The target is Peptidase S1 from Gammaproteobacteria.

Target sequence: MSLETRTFTLAALVSSGLLLGTGGAALAAKGGDASQQPNWMGTPLYETVELTSGFDDDPYTVDLDAGGDGSVDESLAPGCAGNINLEKPDVDLNYESGDYPLFITVNSSADTTLVVYGPEGRWYCNDDFGSSDPMVVFHNPQSGNYNIWVGVYEGSSNPDATLTFTEINPM

Starting antibody Fv, numbered sequentially along each chain: VH: QVQLVQSGAEVKKPGSSVKVSCKASGGTFSSLIISWVRQAPGQGLEWMGRIIPKSGSTNYAQKFQGRVTITADESTSTAYMELSSLRSEDTAVYYCASQEDEEVPAGPEGIIWGQGTMVTVSS VL: DIQMTQSPSSLSASVGDRVTITCRASQGISFLLAWYQQKPGKAPKLLIYDASKLQTGVPSRFSGSGSGTDFTFTISSLQPEDIATYYCQQDFLPEWTFGGGTKVEIK

Here is the predicted structure of the unmutated complex.
């Protein structure tokens, strides 16, 4: 651990200078200080969804198998619980916001949980919303990249679930 | 906790303009959305517009389009509402209200209101 | 515009009574509805947000329910300090709209 590694790091920083102008700023905005954060930079397991506010296919749904072999808890954010894939999101959403709220919901016969990493670098979690179907709502959503995990509250199963994006009817 | 403190009461002549200030404290101004709502004597609440100070984005009620301008100054944590071409029917209490720009299911804080500013328009 | 129809416009009740106020939206607003209390000469005070969530510091006798277009606000046991006008408000769109208000009085 010497000053010579500083010179090597500076060469990498020159390469990253353009990334800081575009990708680097996004990483800095999304950066967190959690030692066991889910890998939001991983390629999503099921889909990268592109939506612009007012989208015609509302609700937009993604069928998936919930869960994973890693776990989260409230050290990540309030309401976080359950088992997810720590190496990659289930779904990414690239969203251009407008005047509508954005609802992210999960429907399943199993007890699922929802983990969302927003474009502003905040974690949002919900493991129950009056029933066993979690929801995260953005009243005034920002444009950008959202990373979504659908977890299982407890156990090692991978039950069927439907992830839904809607601006109008979350149920 | 966010607090909103508004400028004092004003008496204006028809045809003039008024600019009401709304100073935020106890939070992060750039994370707020500031809305303006008025209430004429004995009447209900009427939304006028909003600003997102972080981006400068505004929305105005159709009724006030062309007469209202909402601005924000991050350096002073203050939002402003200016209403031009005043008429007697613009006599009202003018409120600012704030909400978190990224307010989503986990936070306990809801919309916070300023104390109101009476604007009287009389000849 | 989303019209908010609030009823009744006024009511009188005794201390300890259950009070119910309704609000109907002209189109679906999900659960993005708030309830306010306003006393004369004061700013509106938020009581309920997201249709049913109690604002911090608000007594538990206040409650809200509903989704879509039909919403209900309830005071389970009316107290003398609850004399006020109550408003519903949708925040589904940036263009807030309010109900016409319900003036609550003690008999």
């Amino acid at each position: 651990m010497s000053l010579e590694t500083r010179t090597f790091t500076l060469a990498a920083l020159v390469s990253s200078g353009l990334l800081l102008g575009t990708g680097g700023a996004a990483l800095a905005a999304k950066g967190g200080d959690a030692s066991q954060q889910p890998n939001w930079m991983g390629t999503p397991l099921y889909e990268t969804v592109e939506l612009t506010s007012g989208f015609d296919d509302d609700p937009y749904t993604v069928d998936l198998d919930a869960g994973g072999d890693g776990s989260v808890d409230e050290s990540l954010a309030p309401g976080c619980a359950g088992n997810i894939n720590l190496e990659k999101p289930d779904v990414d959403l690239n969203y251009e916001s407008g005047d509508y709220p954005l609802f992210i919901t999960v429907n399943s016969s199993a007890d699922t949980t929802l983990v969302v990493y927003g474009p502003e670098g905040r974690w949002y979690c919900n493991d129950d919303f009056g029933s066993s179907d979690p929801m995260v709502v953005f009243h005034n959503p920002q444009s950008g990249n959202y990373n979504i995990w659908v977890g299982v509250y407890e156990g090692s199963s991978n039950p069927d679930a439907t992830l839904t994006f809607t601006e109008i009817n979350p149920m | 906790q966010v607090q909103l403190v508004q400028s004092g009461a004003e008496v204006k002549k028809p045809g003039s303009s008024v600019k009401v200030s709304c100073k935020a404290s106890g939070g992060t101004f750039s994370s707020l959305i500031i809305s303006w709502v008025r209430q004429a004597p004995g009447q209900g609440l009427e939304w006028m517009g909003r600003i997102i100070p972080k981006s400068g984005s505004t929305n105005y009620a159709q009724k006030f389009q062309g007469r209202v301008t909402i601005t924000a100054d991050e350096s002073t944590s203050t939002a402003y509402m200016e209403l031009s071409s005043l008429r007697s029917e613009d006599t009202a209490v003018y409120y600012c209200a704030s909400q978190e720009d990224e307010e989503v299911p986990a936070g306990p804080e809801g919309i916070i209101w300023g104390q109101g500013t009476m604007v009287t328009v009389s000849s | 515009d989303i019209q908010m129809t609030q009823s009744p416009s006024s009511l009188s009740a005794s201390v300890g009574d259950r009070v119910t106020i309704t609000c109907r939206a002209s189109q679906g607003i999900s659960f993005l509805l708030a309830w306010y209390q306003q006393k004369p000469g004061k700013a509106p005070k938020l009581l309920i947000y997201d249709a049913s969530k109690l604002q911090t510091g608000v007594p538990s006798r206040f409650s809200g329910s509903g989704s879509g277009t039909d919403f209900t606000f309830t005071i389970s046991s009316l107290q003398p300090e609850d004399i006020a006008t109550y408003y519903c408000q949708q925040d589904f769109l940036p263009e807030w709209t309010f109900g016409g208000g319900t003036k609550v009085e003690i008999k």

All structures and binding outcomes described here are computed predictions, not laboratory measurements.

## Round 1: light-chain Pro94→Arg

In terms of predicted binding, light-chain Pro94→Arg is a large step backward from the starting design. The proline, in CDR-L3, rests against target Asp99. Arginine could in principle pair with that acid, but the variant cannot be placed on the target with confidence. The compact, rigid ring may matter more here than a complementary charge.

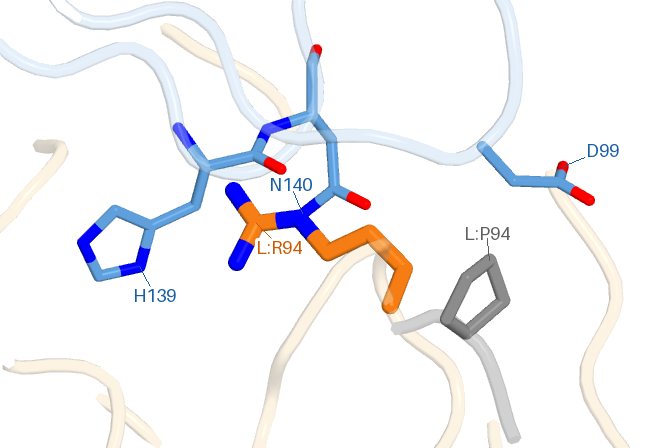
Light-chain Pro94→Arg overlaid on the earlier pose, with the old side chain gray, the new one orange, and target Asp99, His139 and Asn140 blue. The close-ups each come from a single predicted structure, whose polar contacts are dashed; a bond that most other predictions lack is treated as absent in the text.

## Round 2: light-chain Phe92→Pro

If the binder takes on light-chain Phe92→Pro, its engagement with the target is expected to be severely impaired. This CDR-L3 phenylalanine lies against target Tyr100, Pro101 and Phe103, and no reliable complex emerges with proline. The replacement removes an aromatic surface and restricts the backbone, either of which could account for the loss.

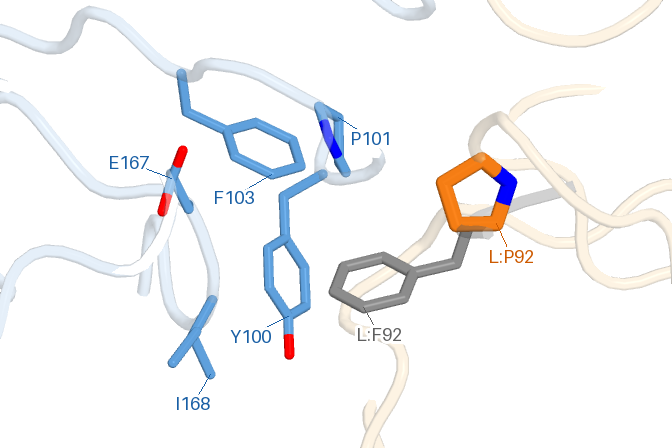
Light-chain Phe92→Pro overlaid on the earlier pose, beside target Tyr100, Pro101 and Phe103.

## Round 3: heavy-chain Arg50→Leu

Heavy-chain Arg50→Leu is predicted to be strongly affinity-lowering. The arginine, in CDR-H2, forms a hydrogen bond with target Asn140. A leucine side chain cannot make that bond, which may be why the variant's binding mode becomes uncertain.

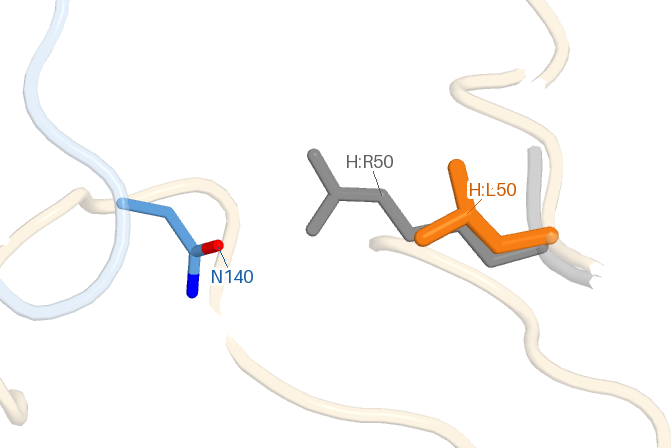
Heavy-chain Arg50→Leu overlaid on the earlier pose, beside target Asn140.

## Round 4: heavy-chain Arg50→Tyr

In modelled binding, heavy-chain Arg50→Tyr falls far behind the starting design. Tyrosine can donate a hydrogen bond, yet it too gives no dependable placement. The contact with target Asn140 may need arginine's flexible reach and guanidinium group. The starting design remains the best design so far.

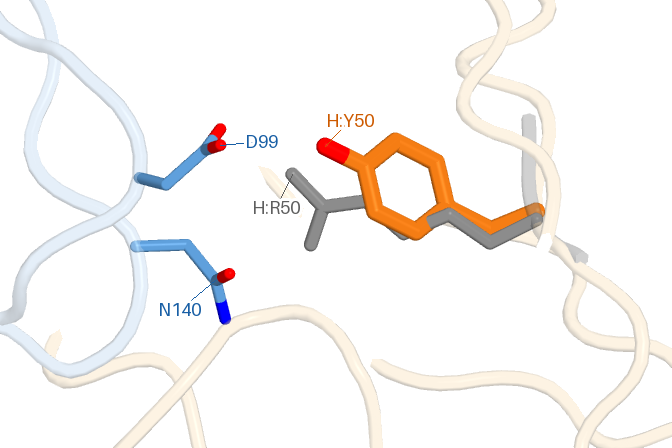
Heavy-chain Arg50→Tyr overlaid on the earlier pose, beside target Asp99 and Asn140.

## Round 5: heavy-chain Asp101→Leu

With heavy-chain Asp101→Leu, engagement with the target is predicted to be enhanced. The CDR-H3 aspartate only grazes target Asn140 and Gln142, and leucine just brushes Asn140. The larger changes lie further along the loop. Heavy-chain Glu103 gains a hydrogen bond to target His139, heavy-chain Pro105 exchanges target Val137 for Pro78, and heavy-chain Val104 leaves target Tyr124.

The benefit therefore seems indirect: removing a charge from an acidic stretch may let the loop settle differently. Heavy-chain Leu101 is carried forward.

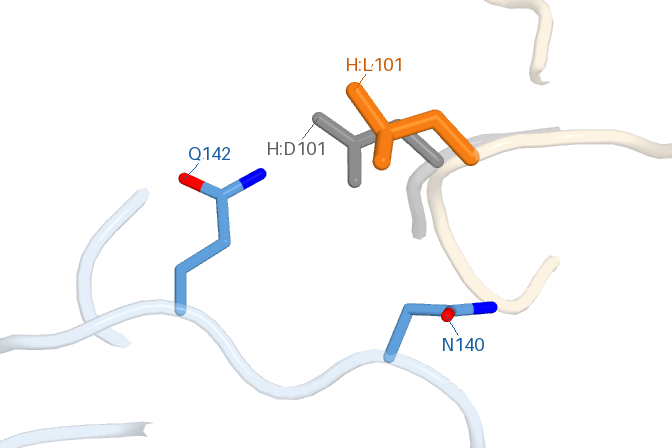
Heavy-chain Asp101→Leu, with target Asn140 and Gln142.

## Round 6: light-chain Ser30→Gly

Light-chain Ser30→Gly is computed to lower affinity sharply relative to the best design so far. The CDR-L1 serine touches target Phe103 and Pro170, whereas the glycine variant has no well-defined bound position. Glycine both removes the side chain and frees the backbone, so it may loosen the loop.

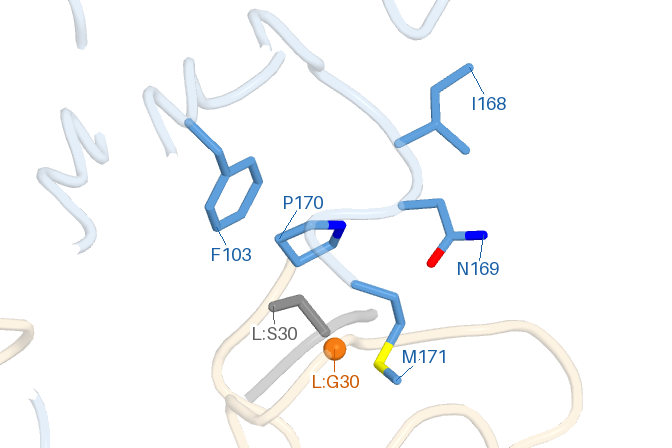
Light-chain Ser30→Gly, with target Phe103 and Pro170.

## Round 7: light-chain Leu93→Ile

For predicted binding, light-chain Leu93→Ile is a step backward from the best design so far. Both side chains meet target Tyr100 from CDR-L3. Elsewhere, heavy-chain Glu102 loses its salt bridge with target Arg122, heavy-chain Pro105 leaves target Pro78, and light-chain Phe31 leaves target Val137. Isoleucine branches closer to the backbone, which may shift how the whole Fv sits.

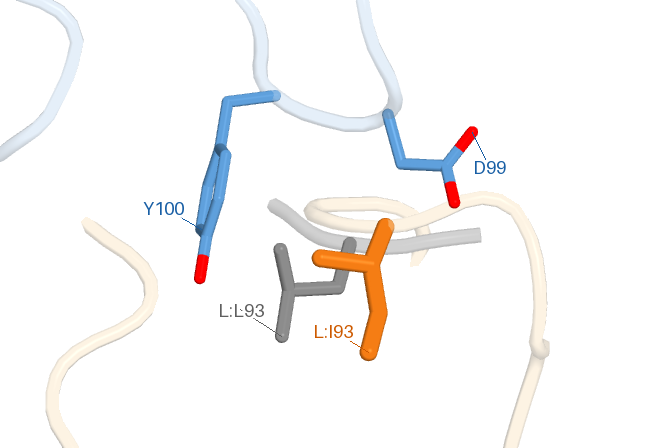
Light-chain Leu93→Ile, with target Asp99 and Tyr100.

## Round 8: light-chain Phe31→Tyr

If the binder carries light-chain Phe31→Tyr, its engagement is expected to be greatly weakened. The CDR-L1 phenylalanine occupies a hydrophobic patch formed by target Phe103, Phe129, Met135 and Val137. With tyrosine, no convincing complex is predicted. A plausible cause is that the added hydroxyl finds neither room nor a polar partner there.

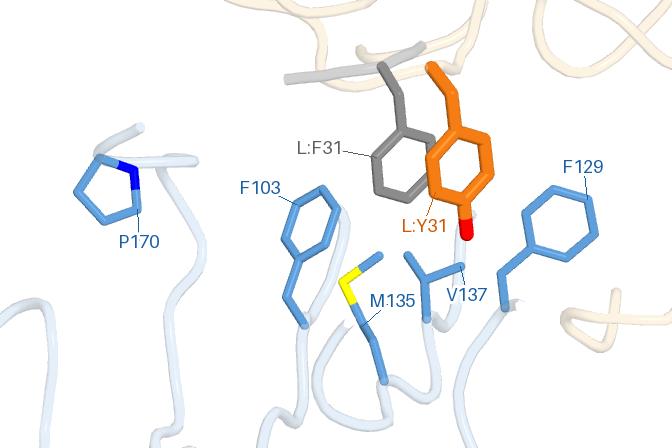
Light-chain Phe31→Tyr, with target Phe103, Phe129, Met135 and Val137.

## Round 9: light-chain Leu32→Tyr

The light-chain Leu32→Tyr variant is predicted to have much lower affinity. The leucine, also in CDR-L1, fits against target Pro101, Phe103 and His139. Tyrosine leaves the binder's placement unresolved, perhaps because its long, flat ring crowds a space suited to a smaller aliphatic group.

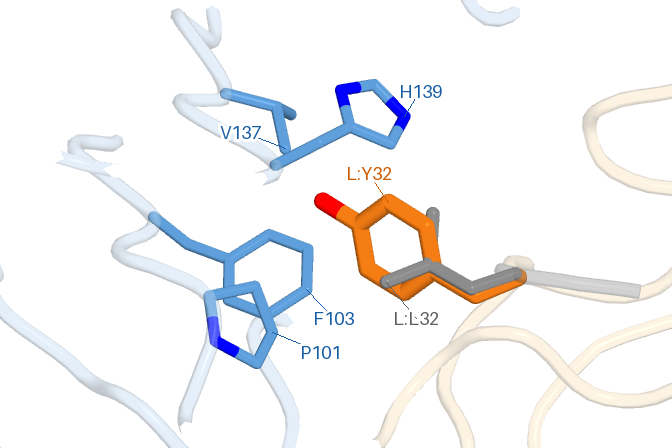
Light-chain Leu32→Tyr overlaid on the earlier pose, beside target Pro101, Phe103 and His139.

## Round 10: light-chain Phe92→Tyr

In terms of computed binding, light-chain Phe92→Tyr is a large improvement over the best design so far. The ring keeps its contacts with target Tyr100 and Pro101, and the residue gains a hydrogen bond to the backbone of target Glu167. The gain probably comes from placing a hydroxyl within reach of a polar partner without giving up aromatic packing. Light-chain Tyr92 is carried forward alongside heavy-chain Leu101.

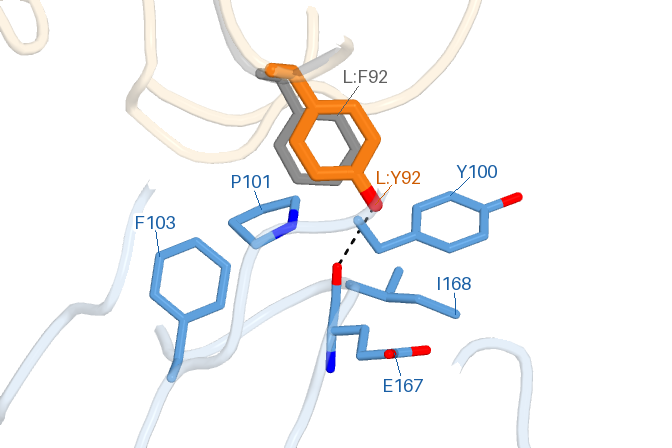
Light-chain Phe92→Tyr, with target Tyr100, Pro101 and Glu167.

## Round 11: light-chain Pro94→Val

With light-chain Pro94→Val, engagement is predicted to be heavily impaired. Proline still lies against target Asp99 in the best design so far, but the valine variant yields no trustworthy arrangement. Since a small nonpolar residue fares poorly, as the long, charged arginine does, proline's hold on the CDR-L3 backbone is the likely requirement.

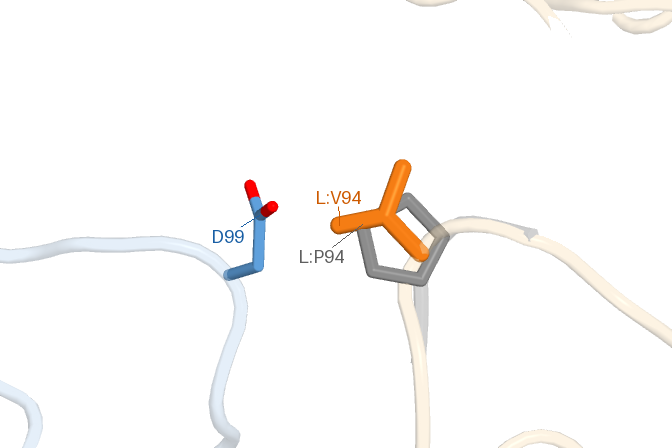
Light-chain Pro94→Val overlaid on the earlier pose, beside target Asp99.

## Round 12: heavy-chain Pro105→Val

Heavy-chain Pro105→Val is modelled as roughly affinity-preserving. The CDR-H3 proline contacts target Pro78 and Arg122, while valine meets target Val136 and Val137 instead. Heavy-chain Glu103 loses its contact with target Val137 and its hydrogen bond to the backbone of target His139. Light-chain Asp50 also loses a hydrogen bond to that histidine. The new nonpolar packing may offset these losses, but with no net gain, proline stays.

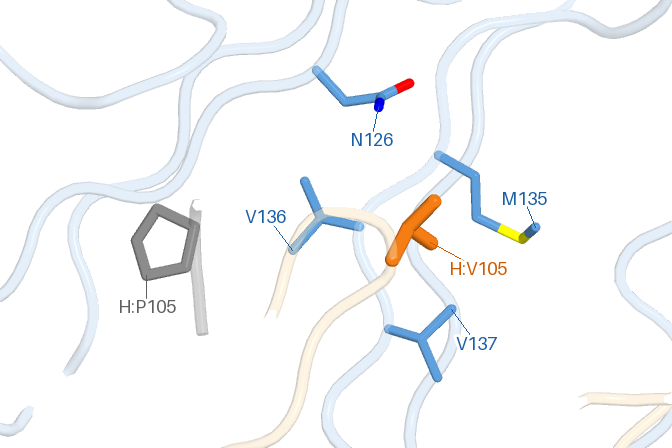
Heavy-chain Pro105→Val, with the earlier binder overlaid on the new pose, beside target Met135, Val136 and Val137.

## Round 13: heavy-chain Pro105→Leu

In predicted binding, heavy-chain Pro105→Leu is a setback relative to the best design so far. Leucine contacts target Val137 in place of Pro78 and Arg122. Heavy-chain Glu103 withdraws from target Tyr124, Val137 and Phe138, and heavy-chain Val104 takes over the two aromatic contacts. Because valine is tolerated at position 105, leucine's extra bulk is a likelier cause than loss of the proline ring.

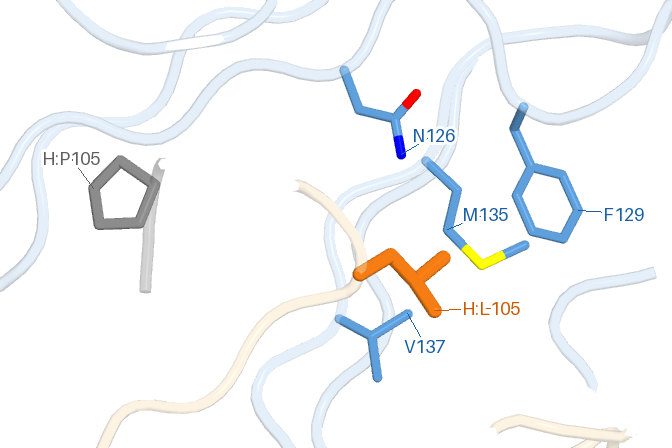
Heavy-chain Pro105→Leu, with the earlier binder overlaid on the new pose, beside target Phe129, Met135 and Val137.

## Round 14: light-chain Phe31→Val

If the binder takes on light-chain Phe31→Val, its engagement is expected to be much weaker. In the best design so far, phenylalanine spans target Phe103, Phe129, Met135, Val137 and Pro170, of which valine reaches only Phe129. Contacts also disappear between heavy-chain Glu103 and target Val137, heavy-chain Pro105 and target Pro78, and light-chain Tyr92 and target Tyr100. Taken with the tyrosine result at position 31, this suggests that the patch needs a side chain both large and fully nonpolar.

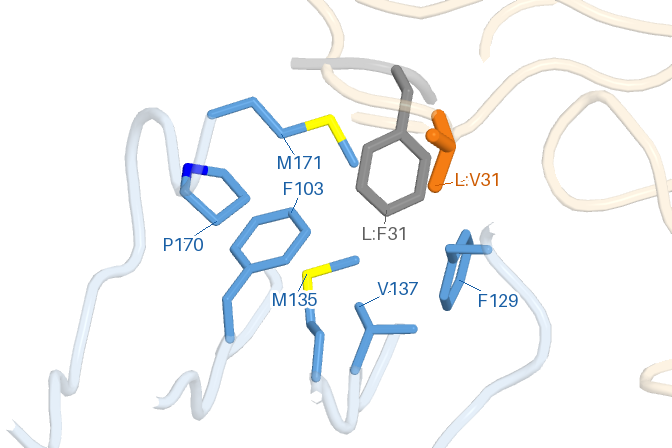
Light-chain Phe31→Val, with target Phe103, Phe129, Met135, Val137 and Pro170.

## Final design

The best design overall carries heavy-chain Asp101→Leu + light-chain Phe92→Tyr. It is predicted to bind far better than the starting design, and its interface is modelled with confidence.

Final sequence: VH: QVQLVQSGAEVKKPGSSVKVSCKASGGTFSSLIISWVRQAPGQGLEWMGRIIPKSGSTNYAQKFQGRVTITADESTSTAYMELSSLRSEDTAVYYCASQELEEVPAGPEGIIWGQGTMVTVSS VL: DIQMTQSPSSLSASVGDRVTITCRASQGISFLLAWYQQKPGKAPKLLIYDASKLQTGVPSRFSGSGSGTDFTFTISSLQPEDIATYYCQQDYLPEWTFGGGTKVEIK

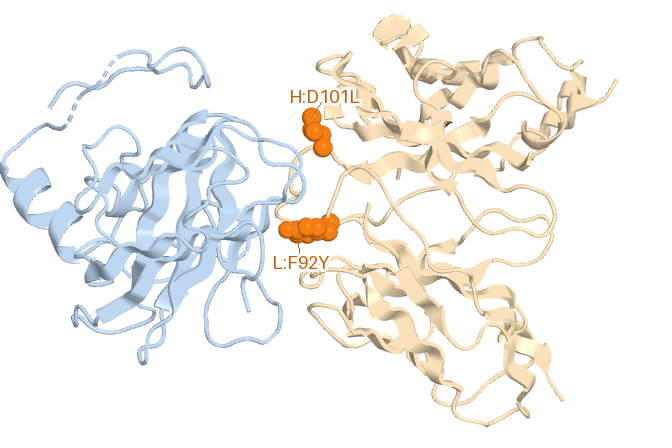
The whole final complex, with the target pale blue, the binder pale orange, and heavy-chain Leu101 and light-chain Tyr92 as orange spheres.

## What this target wants from a binder

The predictions favor a close, largely nonpolar fit between the light chain and the surface around target Phe103. In CDR-L1, this means phenylalanine at position 31, flanked by serine at 30 and leucine at 32. In CDR-L3, it means tyrosine at 92 to reach the backbone of target Glu167, leucine at 93 and proline at 94. The same added hydroxyl helps at light-chain position 92, where it finds a partner, and hurts at 31, where the surroundings are hydrophobic.

On the heavy chain, the predictions favor arginine at 50 for its hydrogen bond to target Asn140, leucine over aspartate at 101, and proline or valine at 105. Other charged residues support the modelled interface, although no replacement tests them. Heavy-chain Glu102 pairs with target Arg122, light-chain Lys53 pairs with target Asp127, and both heavy-chain Glu103 and light-chain Asp50 hydrogen-bond to target His139.

The light-chain choices to avoid are glycine at 30, tyrosine or valine at 31, tyrosine at 32, proline at 92, isoleucine at 93, and arginine or valine at 94. On the heavy chain, the predictions disfavor leucine or tyrosine at 50 and leucine at 105.